Interviewer: What surface of the target does this binder cover?

Designer: A largely hydrophobic patch of helices, loops and strands on a polyhydroxyalkanoic acid system protein from Novosphingobium. Every structure and binding outcome here is computed, not measured.

Interviewer: The target sequence, possibly one domain of the protein, is: MDIAIPHSLGRVEAKRRIEVGLPKLAAHIPGGGSLASEWAGDYVLNMTITALGSRIPVSLTIEEDRLSGSLEVPALMRMMQGQVAEFVKLSAGKMLDKP

The starting 73-residue minibinder is: FDYLAFFASPRSRRRLRRYFRENPEDYAVMLARVRREFGPGIAEGDIDAAIAREYARIGEFFARFHGLPFLFQ

Co-folded model of the target and the binder:
């Protein structure tokens, strides 16, 4: 499914805030979960969130006025894909709000 | 919020049954998970309760992480 999070930072500052925020997000995942991430391009971030024995792949593209991306909701969680989408949006928004 | 009571409710169980009837591949994934976690000999009547428990765990995970309330779809 597709998501978008608007921002007014520009792509360079948005990337900087995300780089600072990723380790913090990883540290706050409840027990039994984890976050792995890899830059697939200068402004394309591939993440894998592991929770409850399931993997949630997330691809984010950092644009000048938004983060855009897609996530693949695992079958286990597909009934609750709205909550998965909100989790990703809130996490990204918190990273962008921290200078 | 009591996620177990919510997902065990008659309304939520009817929604889950309708969803899995329309999405048999997703049911197969959840069934395999429930049988792995609770044993292959789980009775069919216990499967519905085990599925409700798994969805409650998913809801609690997101609530703990960001305080997200369960959003009823």
């Amino acid at each position: 499914m597709d998501i978008a999070i608007p921002h007014s930072l520009g792509r360079v500052e948005a990337k900087r805030r995300i780089e600072v925020g990723l380790p913090k997000l990883a540290a706050h995942i409840p027990g039994g979960g984890s976050l792995a991430s890899e830059w697939a391009g200068d402004y394309v971030l591939n993440m894998t969130i592991t929770a409850l024995g399931s993997r949630i792949p997330v691809s984010l593209t950092i644009e000048e006025d938004r983060l855009s991306g897609s996530l693949e909701v695992p079958a286990l969680m597909r009934m609750m894909q709205g909550q998965v989408a909100e989790f990703v949006k809130l996490s990204a928004g918190k990273m962008l709000d921290k200078p | 919020f009591d996620y177990l009571a919510f997902f065990a409710s008659p309304r939520s169980r009817r929604r889950l049954r309708r969803y899995f009837r329309e999405n048999p591949e997703d049911y197969a994934v959840m069934l395999a998970r429930v049988r792995r976690e609770f044993g292959p000999g789980i009775a069919e009547g216990d499967i519905d309760a085990a599925i409700a428990r798994e969805y409650a765990r998913i809801g609690e995970f997101f609530a703990r992480f960001h305080g997200l309330p369960f959003l009823f779809q």

How do they meet?

Designer: The binder's fourth helix lies across the patch, while its first three helices meet the target between Ala75 and Met80 and at Leu52. Each step compares one mutation with the parent, meaning the best design so far.

Interviewer: With Y55E, would the binder hold the target more firmly?

Designer: No, far less firmly, by prediction. Binder Tyr55, in the fourth helix, rests against target Met79 and Met80. With glutamate, no reliable bound arrangement emerges. A short, charged side chain probably makes a poor substitute for a ring beside two greasy methionines. The parent stays.

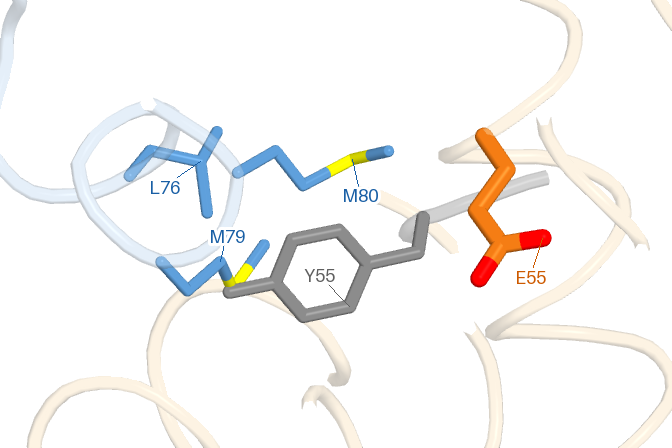
Y55E beside target Leu76, Met79 and Met80, with the old side chain gray, the new one orange and target residues blue. Here and below, any dashes link polar atoms that lie close in one sampled model; a bond that most other predictions lack is treated as absent in the text.

Interviewer: Is the design a worse binder after L16Y?

Designer: Yes, it is predicted to bind worse than this parent, which stays. Binder Leu16, in the second helix, contacts target Met79, and the tyrosine variant cannot be placed with confidence. The contacts don't reveal why.

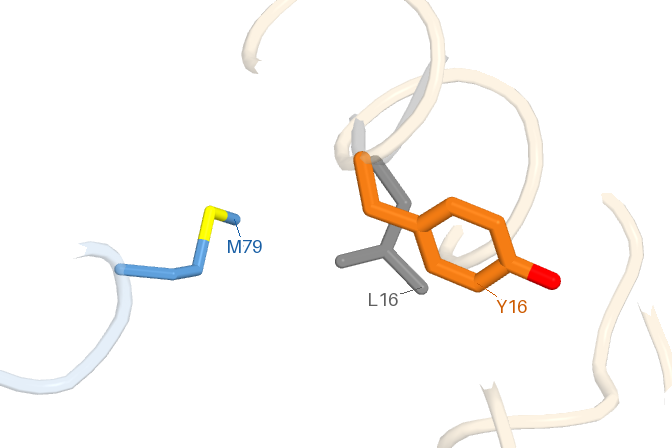
L16Y near target Met79, with the variant laid onto the earlier design's pose.

Interviewer: Suppose I'm considering ordering R57Q. Better or worse?

Designer: Much worse in the prediction, so it is dropped. Binder Arg57, in the fourth helix, only grazes target Leu52, yet glutamine leaves the binding mode uncertain. So faint a contact doesn't explain so large a loss.

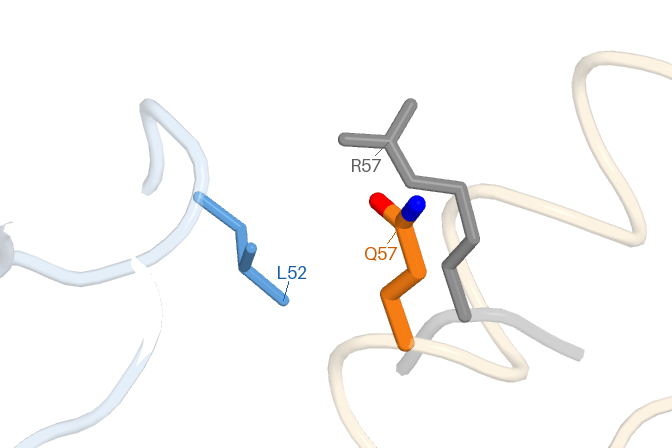
R57Q beside target Leu52.

Interviewer: Does S12M make the binder stickier?

Designer: Yes, it is predicted to be stickier. Binder Ser12, in the second helix, has no consistent contact, while methionine just reaches target Met79. A longer, nonpolar side chain may extend the hydrophobic cover there, though the touch is light. S12M joins the parent.

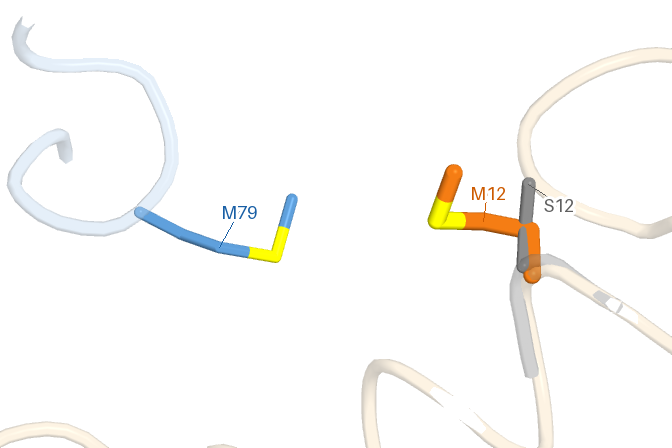
S12M beside target Met79.

Interviewer: Might F61V be expected to bind more poorly?

Designer: Yes, far poorer binding is expected. Binder Phe61, in the fourth helix, spreads over target Ile29, Pro30, Gly33 and Ala51. Valine yields no dependable complex, probably because it is too short to bridge that loop and the nearby strands. Phenylalanine stays.

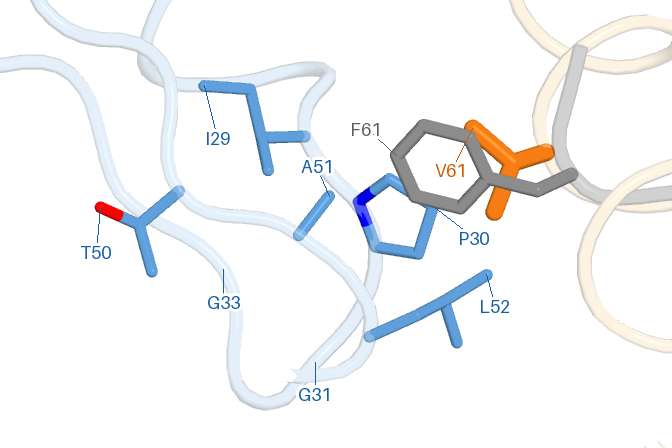
F61V among target residues including Ile29, Pro30, Gly33 and Ala51.

Interviewer: Would F7Y give a firmer hold?

Designer: No, the modelled hold is about as firm as before. Binder Phe7, in the first helix, leans on target Met80, which tyrosine only brushes. Binder Asp26 also loses its close packing with target Arg78. The added hydroxyl seems tolerated, but it isn't carried forward.

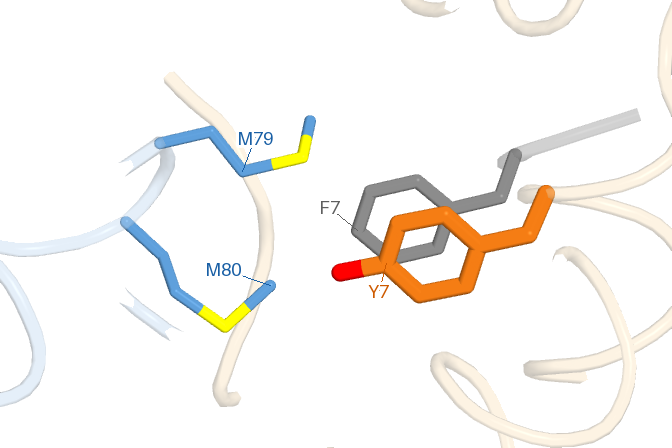
F7Y beside target Met79 and Met80.

Interviewer: Does D26Q leave a worse binder than the parent?

Designer: Yes, a far worse one, as computed. Binder Asp26, in the third helix, sits against target Ala75 and Arg78 and forms a salt bridge with that arginine. The glutamine variant has no trustworthy placement. A neutral amide cannot supply the charge pair, which is the likely cost, so aspartate remains.

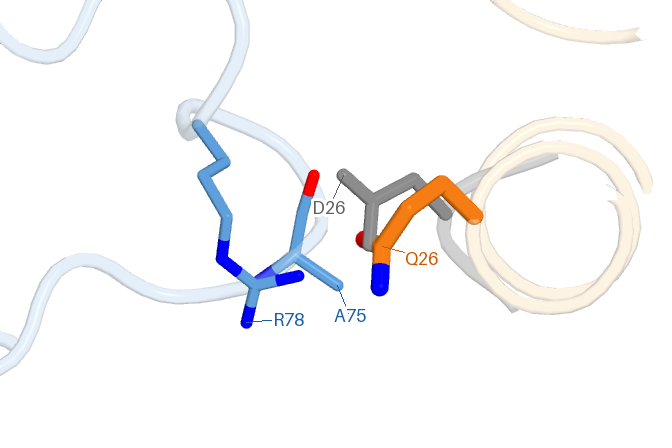
D26Q near target Ala75 and Arg78, with the variant laid onto the earlier design's pose.

Interviewer: If I order R33M, should I expect better or worse binding?

Designer: Worse; predicted binding drops sharply. Binder Arg33, in the third helix, hydrogen-bonds to the backbone of target Leu52 and lies against target Leu76. Methionine cannot donate that bond and only skims Leu52, which plausibly explains the drop. Elsewhere, binder Arg15 gains contact with target Met79, and binder Asp26 loses packing with target Arg78. The parent is unchanged.

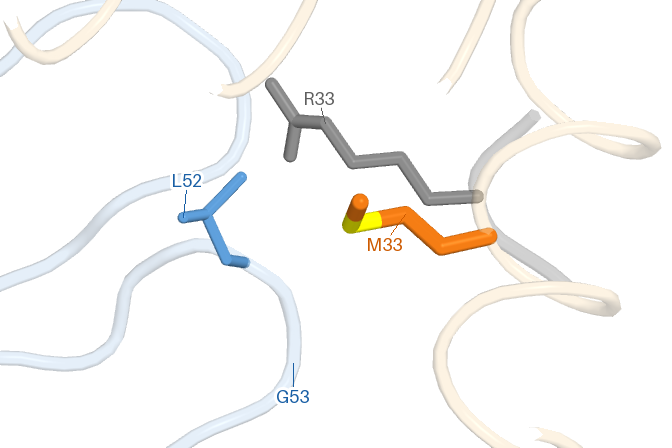
R33M near target Leu52 and Gly53, with the old binder laid onto the new pose.

Interviewer: Is the binder stickier with F61R?

Designer: No, it is predicted to be much less sticky, and the mutation is dropped. The ring's fit against target Ile29, Pro30, Gly33 and Ala51 gives way to an uncertain complex. Arginine has plenty of length, but its charge and flexibility presumably suit this nonpolar surface badly.

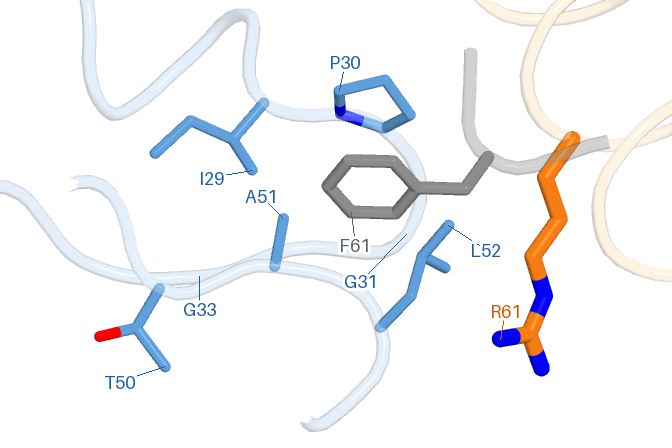
F61R among target residues including Ile29, Pro30, Gly33 and Ala51.

Interviewer: Should we expect poorer binding from F72W?

Designer: No, it is expected to bind better. Binder Phe72, in the loop near the chain's end, makes no lasting contact, whereas tryptophan lies against target Lys94. The larger ring may reach the hydrocarbon part of the lysine, a common partner for aromatics. The parent now carries S12M and F72W.

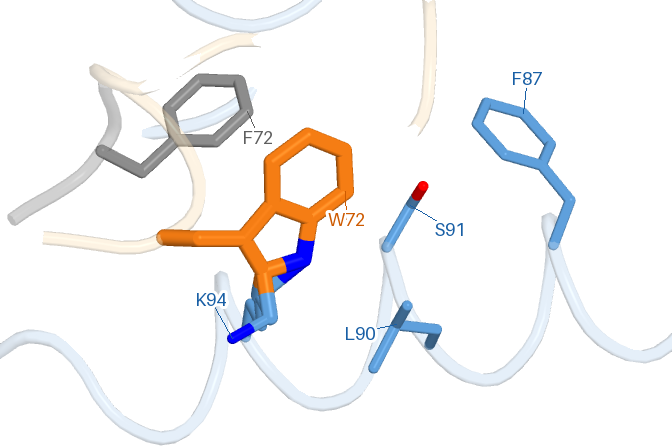
F72W near target Phe87, Leu90, Ser91 and Lys94, with the old binder laid onto the new pose.

Interviewer: Would the binder grip more firmly with F61I?

Designer: No, the predicted grip is far weaker. In this parent, binder Phe61 covers target Ile29, Pro30, Gly33, Ala51 and Leu52. Isoleucine reaches only Gly32 and Leu52. Binder Tyr55 gains a hydrogen bond to the backbone of target Leu76, and binder Arg57 settles against Leu52, while binder Val29 leaves target Ala75. Hydrophobicity alone apparently cannot replace the broad ring, so the parent stays.

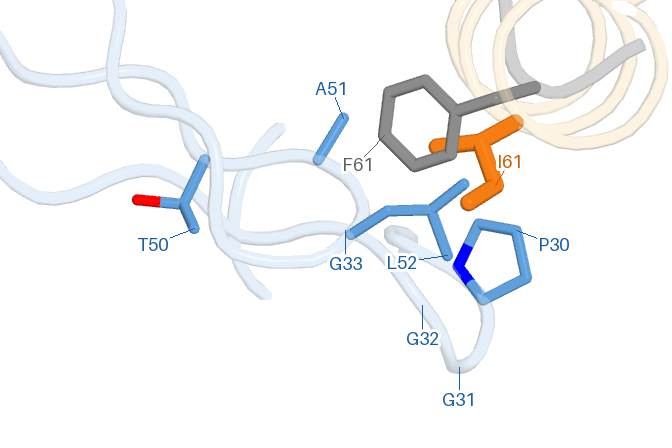
F61I among target residues including Pro30, Gly32, Ala51 and Leu52.

Interviewer: Is F61N a worse binder than the parent?

Designer: Yes, far worse by prediction, and it is set aside. Phenylalanine spans the target from Ile29 and Pro30 across to Ala51 and Leu52, while asparagine gives no credible docking. It is probably both too small and too polar.

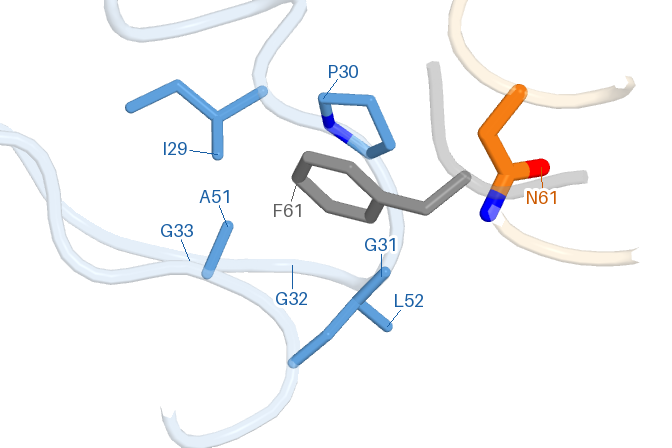
F61N among target residues including Ile29, Pro30, Ala51 and Leu52.

Interviewer: What about ordering F61H? Better or worse?

Designer: Worse; computed binding falls steeply. Histidine keeps target Pro30, Ala51 and Leu52 but misses Ile29 and Gly33. Binder His66 gains packing and a hydrogen bond with target Lys94, and the backbone of binder Leu71 hydrogen-bonds to target Gln83, while binder Phe62 loses target Val84. A smaller, more polar ring seems insufficient, even with new bonds elsewhere. Phenylalanine is retained.

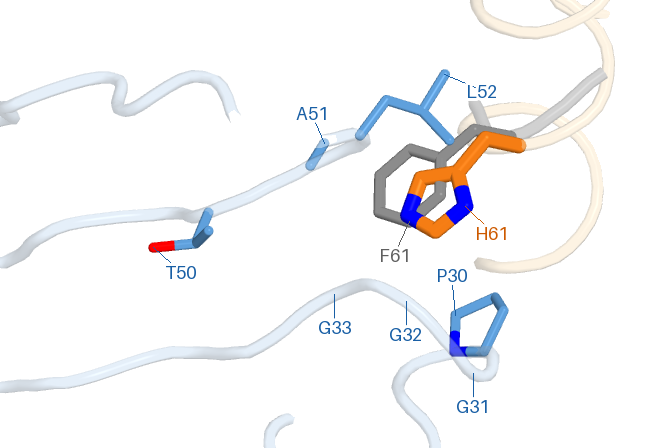
F61H among target residues including Pro30, Gly33, Ala51 and Leu52.

Interviewer: Does L16Y make the current parent stickier?

Designer: Yes, stickier in the prediction. Leucine and tyrosine both rest on target Met79, and binder Phe62 loses contact with target Val84, so the contacts offer no clear reason. The same mutation ranks worse without S12M and F72W, suggesting that its effect depends on the background, though nothing separates the roles of those two. L16Y joins them in the parent.

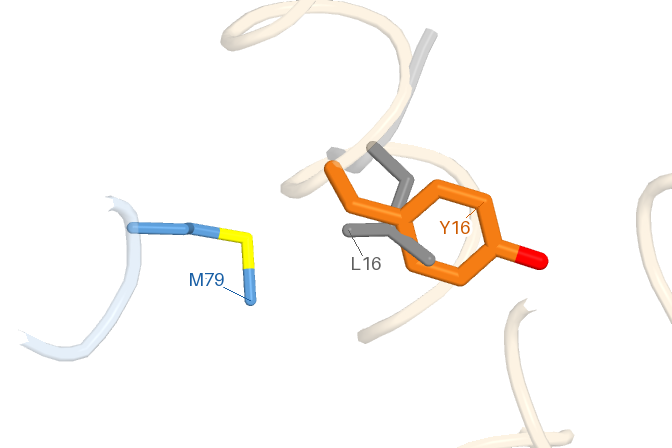
L16Y beside target Met79.

Interviewer: Might Y55I bind more poorly?

Designer: Yes, much poorer binding is expected. Binder Tyr55 touches target Met79 and Met80, but isoleucine keeps only Met79, and the binder shifts. Binder Phe61 loses target Gly33, binder Phe65 loses target Leu25, and binder His66 loses a hydrogen bond to target Ser91, although binder Phe62 regains target Val84. Taken with Y55E, this suggests that tyrosine's size and shape help seat the helix. The parent stays.

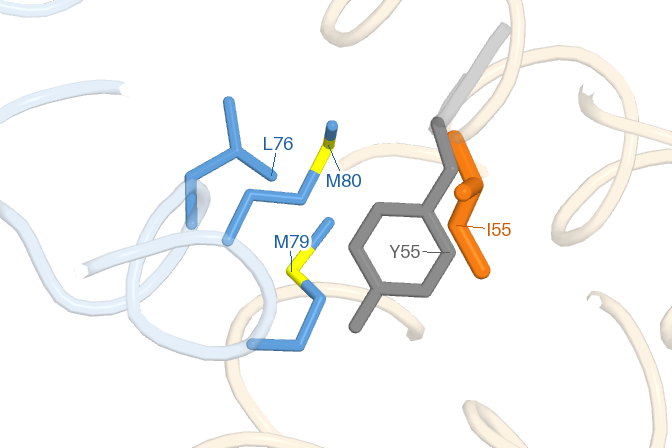
Y55I beside target Leu76, Met79 and Met80.

Interviewer: With F70L, would the hold be firmer?

Designer: No, it is predicted to be about the same. Binder Phe70, in the terminal loop, contacts target Met80, Gln83 and Val84, while leucine finds no regular partner. Binder Phe62 picks up Val84, which may partly compensate. The mutation isn't kept.

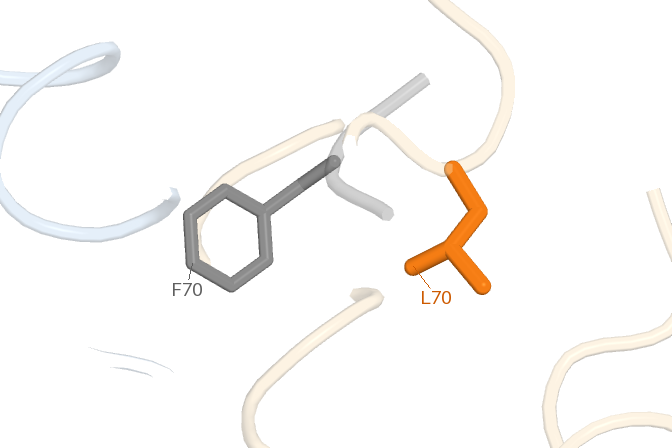
F70L with the old binder laid onto the new pose and no target residue close enough to draw.

Interviewer: Is the design a worse binder after E54V?

Designer: No, it is predicted to bind better. Binder Glu54, in the fourth helix, has no stable contact, whereas valine nestles against target Leu76. Binder Arg57 also comes to rest on target Leu52. Replacing a charge with a compact nonpolar group probably extends the hydrophobic interface. E54V is carried forward.

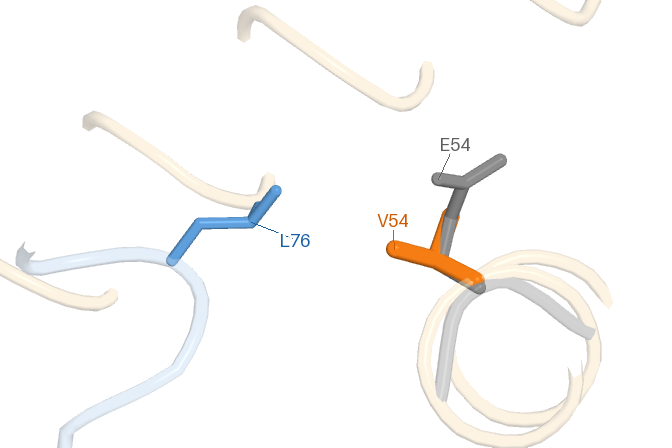
E54V beside target Leu76.

Interviewer: Which design ranks best overall?

Designer: The one carrying S12M, L16Y, E54V and F72W. It is predicted to bind far better than the start, with a confidently modelled interface. Its sequence is: FDYLAFFASPRMRRRYRRYFRENPEDYAVMLARVRREFGPGIAEGDIDAAIARVYARIGEFFARFHGLPFLWQ

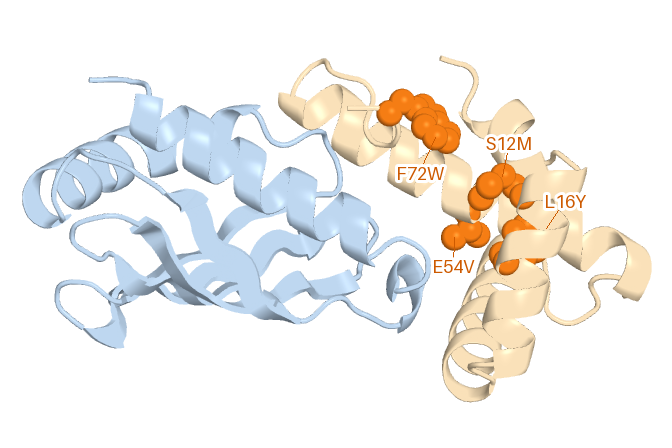
The whole final complex, with the target pale blue, the binder pale orange and side chains that differ from the start as orange spheres.

Interviewer: What does this target want from a binder?

Designer: The predictions favor a hydrophobic helix face with large aromatic rings. Binder Phe61 covers the target around Ile29, Pro30 and Ala51, and binder Tyr55 covers target Met79 and Met80. Binder Ile58, Phe62, Phe65 and His66 complete that face in the model, though no step tests them.

They also favor specific polar partners: binder Asp26 pairing with target Arg78, and binder Arg33 donating a hydrogen bond to the backbone of target Leu52. Binder Arg57 is preferred over glutamine, for unclear reasons.

Around that core, predicted gains come from valine at binder position 54 beside target Leu76, methionine at 12 near target Met79, and tryptophan at 72 near target Lys94, although the latter two aren't among the final design's steady contacts. Tyrosine at binder position 16 helps with those two present and hurts in the starting design. Binder positions 7 and 70 tolerate the substitutions tried.

The predictions argue against trading Phe61 or Tyr55 for smaller, branched or more polar side chains, neutralizing Asp26, or removing Arg33's hydrogen bond. In these variants, new contacts elsewhere don't make up for such losses.